Interviewer: The target is the LPS-assembly lipoprotein from Alphaproteobacteria: MWLFDRRTLLILTAAALTGCGFAPAYGPSGPAAQLLDGVTVDAPKTRDEQLLVQELETRLGRTDQGRFELGYVLSFAEKRMAVTADNITTRFNLVGTVEYALRNPDDGTVLTKGSVSSFTGYSTTSSTVATLASERDARRRLATILADQIVTRLIAASPGLPE

The starting antibody Fv is: VH: EVQLVQSGAEVKKPGESLKISCKGSGYDFTRRSIGWVRQMPGKGLEWMGMISLHNMSTRYSPSFQGQVTISADKSITTAYLQWSSLKASDTAMYYCARLPFRPRGGEGTPWGQGTLVTVSS VL: DIVMTQTPLSSPVTLGQPASISCRSSQSNTDPLYPFVLSWLQQRPGQPPRLLIYKDDPGASGVPDRFSGSGAGTDFTLKISRVEAEDVGVYYCMQNYEGLATFGGGTKVEIK

In silico complex, binder last:
């Protein structure tokens, strides 16, 4: 009857589940700390890739000698979302997908990988100059969203990364 | 200067054990990998396996799995290749090498000078 | 397992003439996330191998510009535009994928 109370055991179990497994992502001793200034992002070949890489490097820092190397395949695709009776498109969704892999550049081992996707939209209701500006803005916003998703995935995987 | 220096030549009989060494200098040994390569007399290069010194993990080529042991001692910056029971067919030149997947400026890709192992009765 | 097939096995060449060495992979490397990276090693007589070419670029400082690498997919080539006496040796193609390397069988370059 008085060996161990089930309420005491449940409290200890709940505390263990809620109190472990998560350190601050960028704290001095957190598992994600080695990502800061530790990731070399593959060089961009296109303007859309430049946007993605700029956002990734803002979050991860820039290094040519990182312990880790981040590769990616970026795809943006436009979808017509609103069309007039005259078959003129007035709104696009810009859909983006990034497949990524974090590698050890010394031995080529893939440490973690994944796929992220999102979308943004823009309209063609103004002049050509205004439409190009809206498209460029939509591409930049999408790159920001995708970069945030990738960094979140890397942070989540960081406890399993080699020290 | 980045260097890998191997232990000297060995003459052994079948059934004897052997451990040869590869000492690194001139770089951060503790965050790199070291691979081992066999070259039988008059033959080409064969990848044996490697050790990743950041976590001490090993990977072996299937042909060498269970045939040799790769290890390291980070405190003296030395990698090892070891046989528990040598065969005459183990007669070869053995190289250690740093073969990064993506070589980068300033890191180098050093090879050891080689260790000749002769196994004969 | 990836198999690397080199041809020719031997390439006797007159000084100052070009040499060409081919390497074929059993596996197509078209995945931009997991690039199959082909390297070329040179082993001069009595010396350990050295990295000569990494992808299309010199693998080490001091590699003469007469050496060039090219290729994609499964077929790769090392070219020596003008063979010199110091180029005598055995050349190996090599790939590395996730810590497992594979070498070609080697091509002996020698002077006629």
């Amino acid at each position: 009857m008085w060996l161990f109370d089930r309420r005491t055991l449940l409290i200890l179990t709940a505390a263990a589940l809620t109190g472990c497994g998560f350190a601050p992502a960028y704290g001095p001793s957190g598992p994600a700390a080695q990502l800061l200034d530790g990731v070399t992002v593959d060089a961009p070949k296109t303007r859309d890739e430049q946007l993605l890489v700029q956002e990734l490097e803002t979050r991860l820092g820039r290094t040519d000698q990182g312990r880790f190397e981040l590769g990616y395949v970026l795809s943006f695709a436009e979808k017509r979302m609103a069309v007039t009776a005259d078959n003129i498109t007035t709104r696009f969704n810009l859909v983006g997908t990034v497949e990524y892999a974090l590698r050890n550049p010394d031995d080529g081992t893939v440490l973690t990988k994944g796929s992220v996707s999102s979308f943004t939209g823009y309209s063609t209701t103004s002049s050509t100059v205004a439409t190009l500006a809206s498209e460029r803005d939509a591409r930049r916003r999408l790159a920001t969203i995708l970069a945030d998703q990738i960094v979140t995935r890397l942070i989540a995987a960081s406890p399993g990364l080699p020290e | 200067e980045v260097q890998l220096v191997q232990s000297g030549a060995e003459v052994k009989k079948p059934g004897e054990s052997l451990k040869i060494s590869c000492k690194g200098s001139g770089y951060d040994f503790t965050r790199r990998s070291i691979g081992w390569v066999r070259q039988m007399p008059g033959k080409g290069l064969e990848w044996m396996g490697m050790i990743s010194l950041h976590n001490m993990s090993t990977r072996y080529s299937p042909s060498f799995q269970g045939q040799v042991t790769i290890s390291a001692d980070k405190s003296i910056t030395t990698a090892y290749l070891q046989w528990s029971s040598l065969k005459a067919s183990d007669t070869a030149m053995y190289y250690c090498a740093r073969l990064p997947f993506r070589p980068r400026g300033g890191e180098g890709t050093p090879w050891g000078q080689g260790t000749l192992v002769t196994v004969s009765s | 397992d990836i198999v690397m097939t080199q041809t020719p096995l031997s390439s006797p060449v007159t000084l100052g003439q070009p040499a060409s060495i081919s390497c074929r992979s059993s596996q197509s490397n078209t995945d931009p996330l997991y690039p199959f990276v082909l390297s070329w090693l040179q082993q001069r007589p009595g010396q350990p191998p050295r990295l000569l070419i990494y992808k299309d670029d010199p693998g080490a400082s001091g590699v003469p510009d007469r050496f060039s690498g090219s290729g994609a997919g499964t077929d790769f080539t090392l070219k020596i535009s003008r063979v010199e006496a110091e180029d005598v040796g055995v050349y190996y193609c090599m790939q590395n994928y996730e810590g497992l390397a594979t070498f070609g069988g080697g091509t002996k370059v020698e002077i006629k």

Designer: All structures and binding outcomes here are computed, not measured.

Interviewer: Numbering runs sequentially along each chain, with H: and L: marking the antibody's heavy and light chains and target residues unprefixed. The first trial makes S to N at position H:33 and R to H at position H:102. What is the expected outcome?

Designer: H:S33 hydrogen-bonds to D106, while H:R102 forms a salt bridge with E69 and a backbone bond with P105. Binding is expected to diminish. The variant cannot be placed reliably, so contacts offer no explanation.

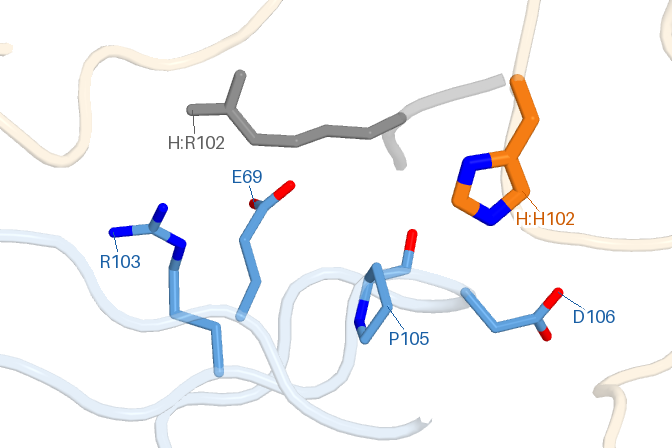
R to H at position H:102, overlaid on the earlier pose near E69 and P105, with the old side chain gray, the new orange and target residues blue. The close-ups each come from a single predicted structure, whose polar contacts are dashed; the text goes by what most predictions agree on, which may be fewer bonds.

Interviewer: Would P to Q at position L:35 with E to R at position L:98 be expected to raise or lower binding?

Designer: L:P35 grazes R103, and L:E98 grazes D107 and G108. Predicted binding is about unchanged, so the start remains the current lead. The pose shifts, but both replacements stay at the fringe, which may explain the tolerance.

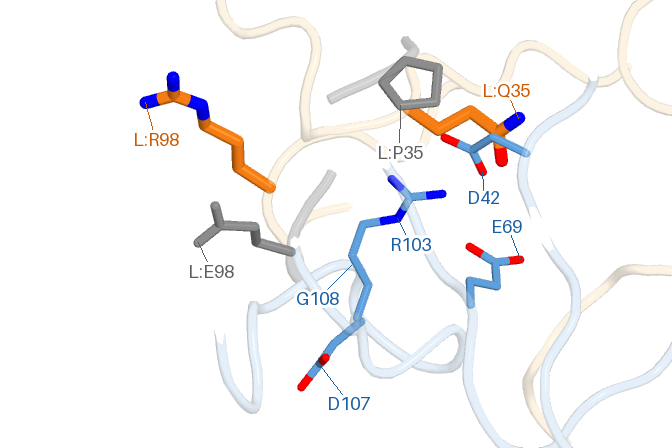
P to Q at position L:35 and E to R at position L:98 near R103 and D107, overlaid in the new pose.

Interviewer: Is R to Y at position H:98 with F to Y at position H:101 favourable or unfavourable?

Designer: H:R98 pairs with the charge of D106; H:F101 makes backbone bonds with P105 and D106 and rests against D107 and G108. The pair looks neutral in the prediction. H:Y98 hydrogen-bonds to D106 and H:Y101 keeps the backbone bonds, apparently an even exchange.

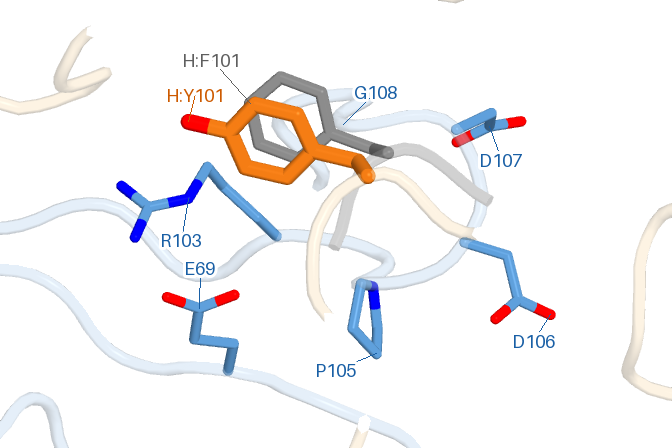
F to Y at position H:101 beside P105 through G108.

Interviewer: What do you expect from P to Y at position H:100 with E to D at position L:98?

Designer: H:P100 only brushes P105 and D106, as L:E98 does D107 and G108. Predicted binding improves, and this becomes the current lead. H:Y100 stays peripheral, but L:D98 hydrogen-bonds to the backbones of G108 and V110. The shorter acid may fit this strand better, though neither substitution is tested alone.

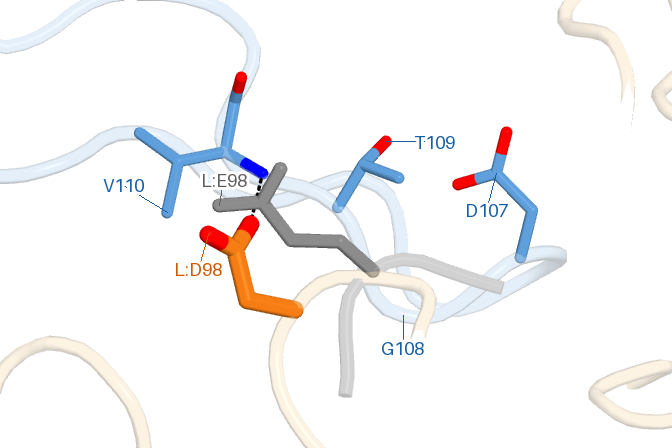
E to D at position L:98 beside G108 and V110.

Interviewer: Would H to R at position H:54 with Y to T at position H:100 be predicted to raise or lower binding?

Designer: H:H54 lies against P162, and H:Y100 skims P105 and D106. The pair is expected to weaken binding. H:R54 adds hydrogen bonds to N104 and the backbones of R67 and P162, but repulsion from R67, or losing the tyrosine, may outweigh them.

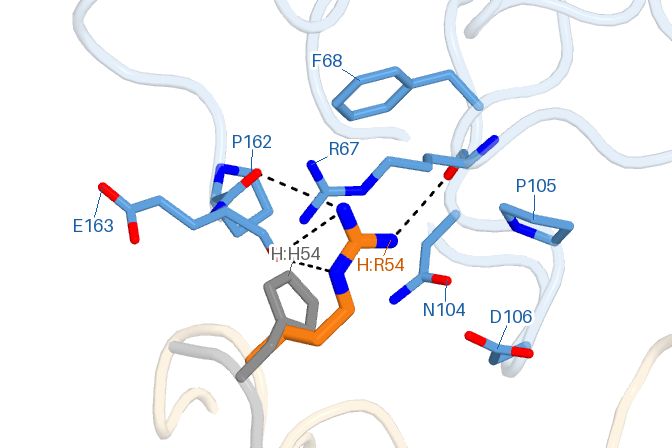
H to R at position H:54 near R67, N104 and P162, overlaid in the new pose.

Interviewer: L:G99 shares a backbone hydrogen bond with G108. Is G to L at position L:99 favourable or unfavourable?

Designer: Strongly unfavourable, by prediction. Leucine presses against G108 and the bond disappears. Having no side chain probably lets glycine bring the backbones together.

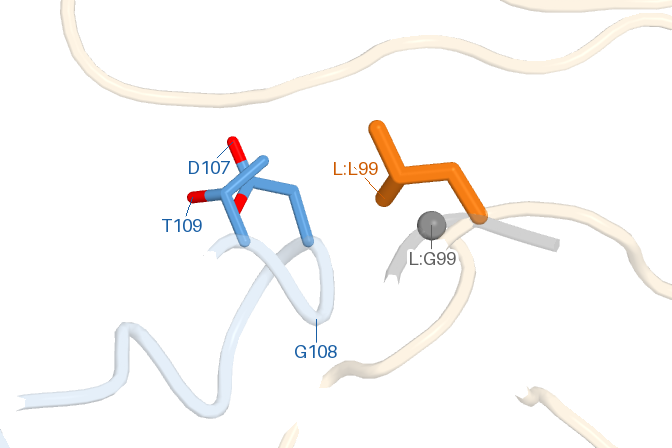
G to L at position L:99 beside D107, G108 and T109.

Interviewer: What is expected from R to I at position H:59 with Y to W at position L:54?

Designer: H:R59 rests on T109, and framework residue L:Y54 just reaches P105. Computed binding falls. Isoleucine scarcely meets T109, tryptophan has no lasting contact, and L:D98 loses its bonds to G108 and V110, suggesting a looser hold on that strand.

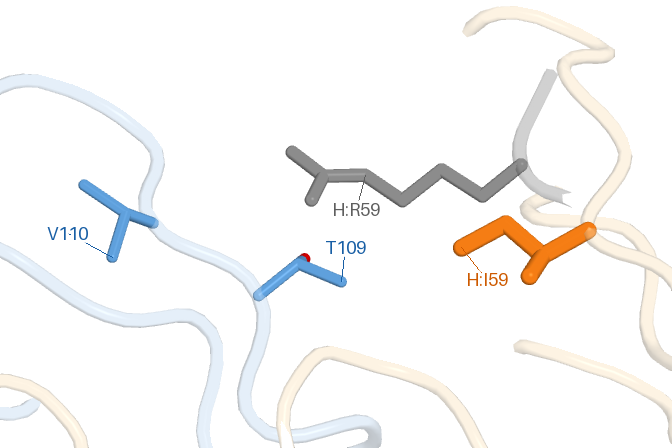
R to I at position H:59 near T109 and V110.

Interviewer: Would R to N at position H:59 with L to W at position L:33 be expected to raise or lower binding?

Designer: H:R59 contacts T109, while L:L33 covers two strands, G71 to V73 and E99 to A101. Predicted binding drops sharply. No dependable pose emerges, so crowding by tryptophan and lost reach at H:59 are only guesses.

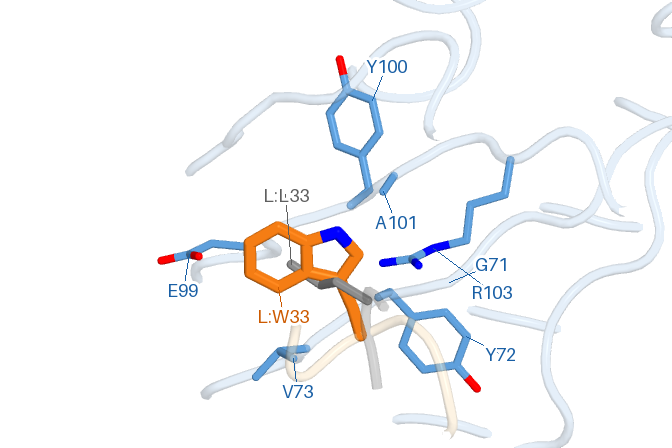
L to W at position L:33 near Y72, V73, E99 and Y100.

Interviewer: L:Y97, in the third light-chain loop, lightly touches G108. Is Y to R at position L:97 favourable or unfavourable?

Designer: Strongly favourable in the prediction, and it joins the current lead. The arginine itself has no stable target contact. Elsewhere, H:R31 settles against R67 and H:R32 against D106. The effect may be indirect; the contacts do not explain its size.

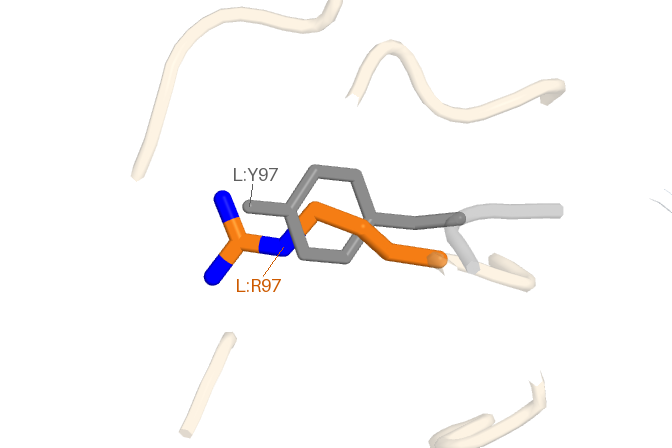
Y to R at position L:97, with no target residue near enough to draw.

Interviewer: What should follow from R to M at position H:31 with S to R at position H:52?

Designer: H:R31 hydrogen-bonds to N104 and the R67 backbone, forms a salt bridge with D106 and touches E163. H:S52 grazes D107 and T109. Modelled binding is much diminished. H:R52 gains a salt bridge with D107, but the pose shifts and methionine cannot replace the polar network, a plausible cost.

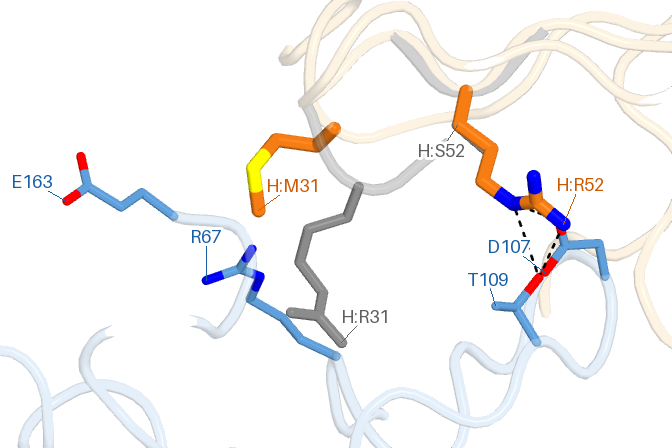
R to M at position H:31 and S to R at position H:52 near R67, D107 and E163, overlaid in the new pose.

Interviewer: Starting from that same network in the current lead, would R to A at position H:31 alone be predicted to raise or lower binding?

Designer: It is expected to lower it greatly. Alanine hardly reaches D106, which suggests this position needs a long, polar side chain.

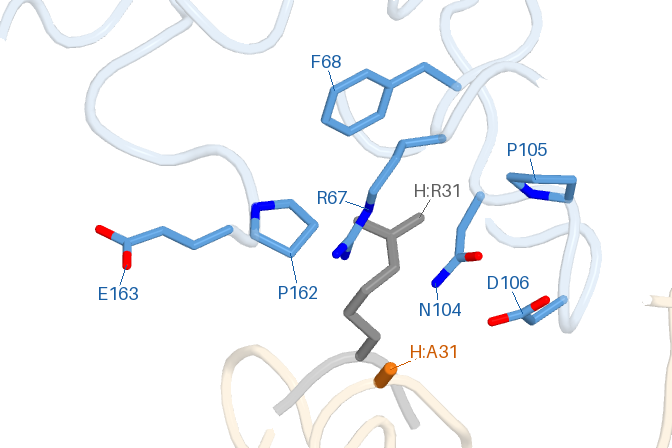
R to A at position H:31 near R67, N104, D106 and E163.

Interviewer: Is R to K at position H:31 with V to T at position L:37 favourable or unfavourable?

Designer: H:R31 spans R67, N104, D106 and E163, whereas L:V37 has no regular target partner. The prediction is favourable, and both enter the current lead. H:K31 forms a salt bridge with E163, while L:T37 stays off the target. Lysine may supply reach and charge with less repulsion from R67, though threonine could contribute indirectly.

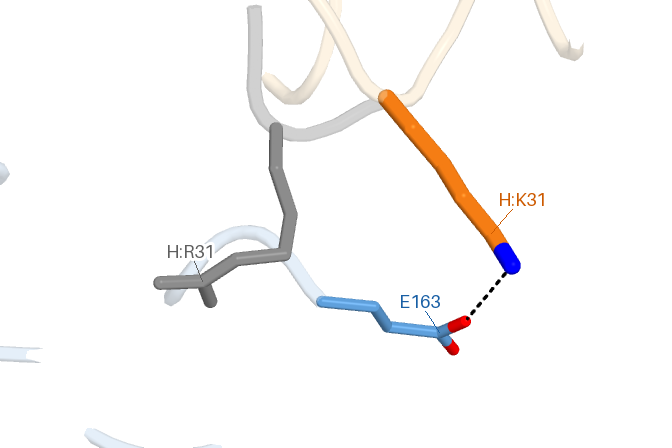
R to K at position H:31 beside E163, overlaid in the new pose.

Interviewer: What is the expected outcome of R to G at position H:102 with Y to G at position L:34?

Designer: H:R102 now lies on P105 and pairs with D106; L:Y34 rests on V110 and hydrogen-bonds to K113. Predicted binding weakens. The pose moves, and the glycines merely brush P105 and R103. Lost contacts and floppier loops could both matter.

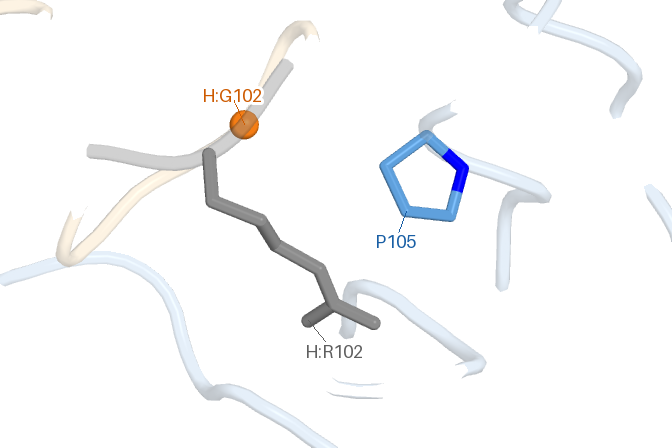
R to G at position H:102 beside P105, overlaid in the new pose.

Interviewer: Would L to I at position H:99 with F to L at position H:101 be expected to raise or lower binding?

Designer: Both residues sit against D107, and H:F101 also covers D106 and bonds to its backbone. Binding is predicted to fall. The D107 contacts and backbone bond survive, but H:L101 no longer covers D106, so a ring may suit this spot better.

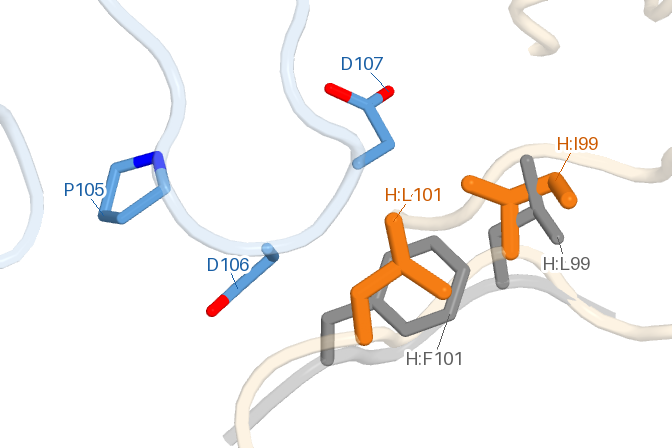
L to I at position H:99 and F to L at position H:101 beside D106 and D107.

Interviewer: Is S to A at position H:33 with M to G at position H:50 favourable or unfavourable?

Designer: H:S33 hydrogen-bonds to D107, and H:M50 lies across D107 and T109. The pair is predicted to be very unfavourable. Alanine touches D107 without bonding, and glycine loses contact, probably leaving that acid poorly accommodated.

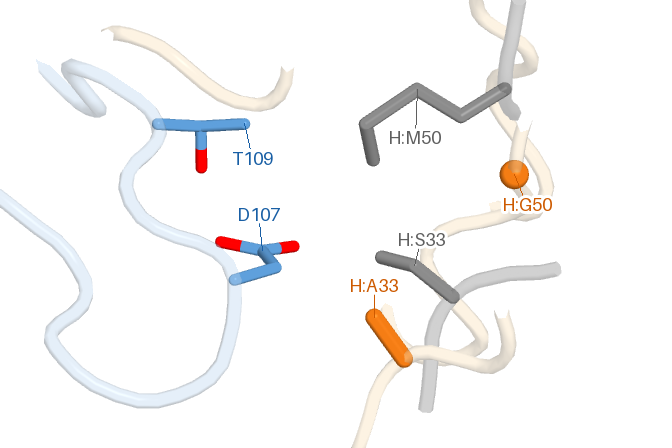
S to A at position H:33 and M to G at position H:50 near D107 and T109.

Interviewer: What do you expect from H to D at position H:54 with P to V at position L:32?

Designer: H:H54 meets P162 and bonds to the G160 backbone; L:P32 meets V73 and bonds through its backbone to R103. Computed binding is far weaker. H:D54 gains a salt bridge with R67, but the G160 bond, the V73 contact and the bridge between H:K31 and E163 vanish, apparently a poor trade.

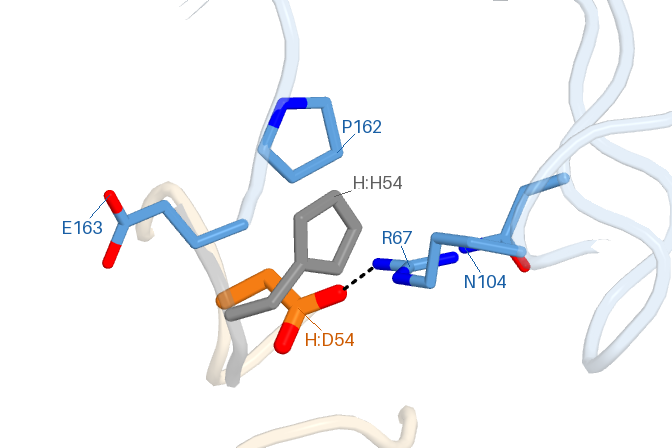
H to D at position H:54 near R67, P162 and E163, overlaid in the new pose.

Interviewer: Would Y to V at position H:100 with L to R at position L:33 be predicted to raise or lower binding?

Designer: H:Y100 now leans on D106, and L:L33 covers Y72, V73 and E99 to A101. Binding is expected to stay about the same, so the current lead stands. Arginine covers the same patch and adds a salt bridge with E99, possibly offsetting valine's fainter contact with D106.

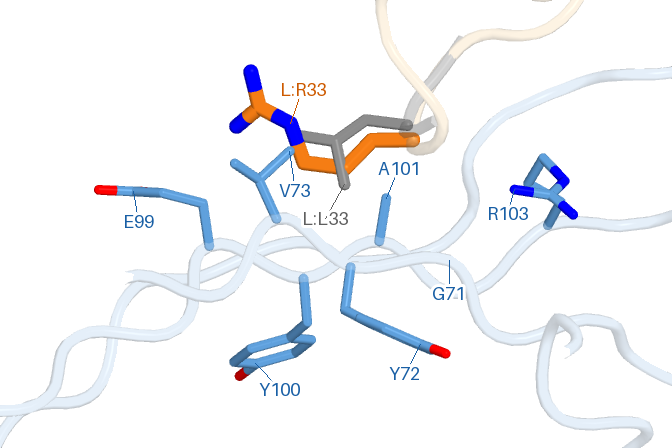
L to R at position L:33 near Y72, V73 and E99.

Interviewer: Which design ranks best overall?

Designer: The one carrying H:K31, H:Y100, L:T37, L:R97 and L:D98. It has a confidently modelled interface and is predicted to bind far better than the start: VH: EVQLVQSGAEVKKPGESLKISCKGSGYDFTKRSIGWVRQMPGKGLEWMGMISLHNMSTRYSPSFQGQVTISADKSITTAYLQWSSLKASDTAMYYCARLYFRPRGGEGTPWGQGTLVTVSS VL: DIVMTQTPLSSPVTLGQPASISCRSSQSNTDPLYPFTLSWLQQRPGQPPRLLIYKDDPGASGVPDRFSGSGAGTDFTLKISRVEAEDVGVYYCMQNRDGLATFGGGTKVEIK

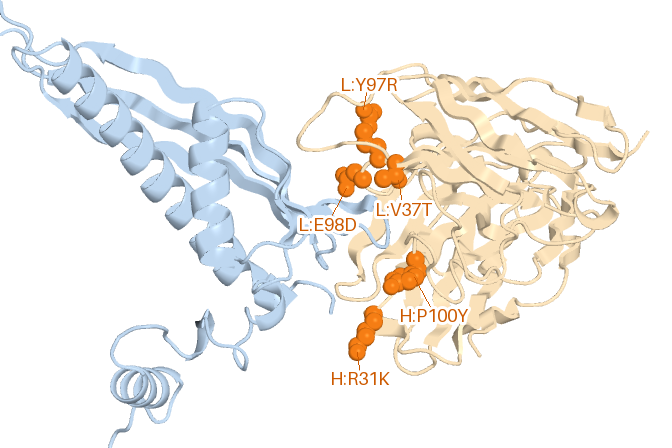
The final complex, target pale blue and binder pale orange, with side chains that differ from the start as orange spheres.

Interviewer: What does this target want from a binder?

Designer: The predictions favour surrounding the acidic loop at D106 and D107 with positive charges at H:32 and H:102, a small hydrogen-bond donor at H:33, and hydrophobic packing from H:M50, H:L99 and an aromatic H:101. Near the target's end, they favour a long basic residue at H:31 and histidine at H:54.

Along G108 to V110, they favour L:D98 and L:G99, with H:R59 and L:Y34 alongside, and arginine at L:97 despite its lack of direct contact. The strand surface around V73 and E99 accepts leucine or arginine at L:33.

They argue most directly against bulk at L:99 and truncation at H:31. With less certainty, because the substitutions come in pairs, they disfavour arginine or aspartate at H:54, shorter residues at H:59, tryptophan at L:33, and stripping contacting side chains to glycine. An added salt bridge is no guarantee of better predicted binding.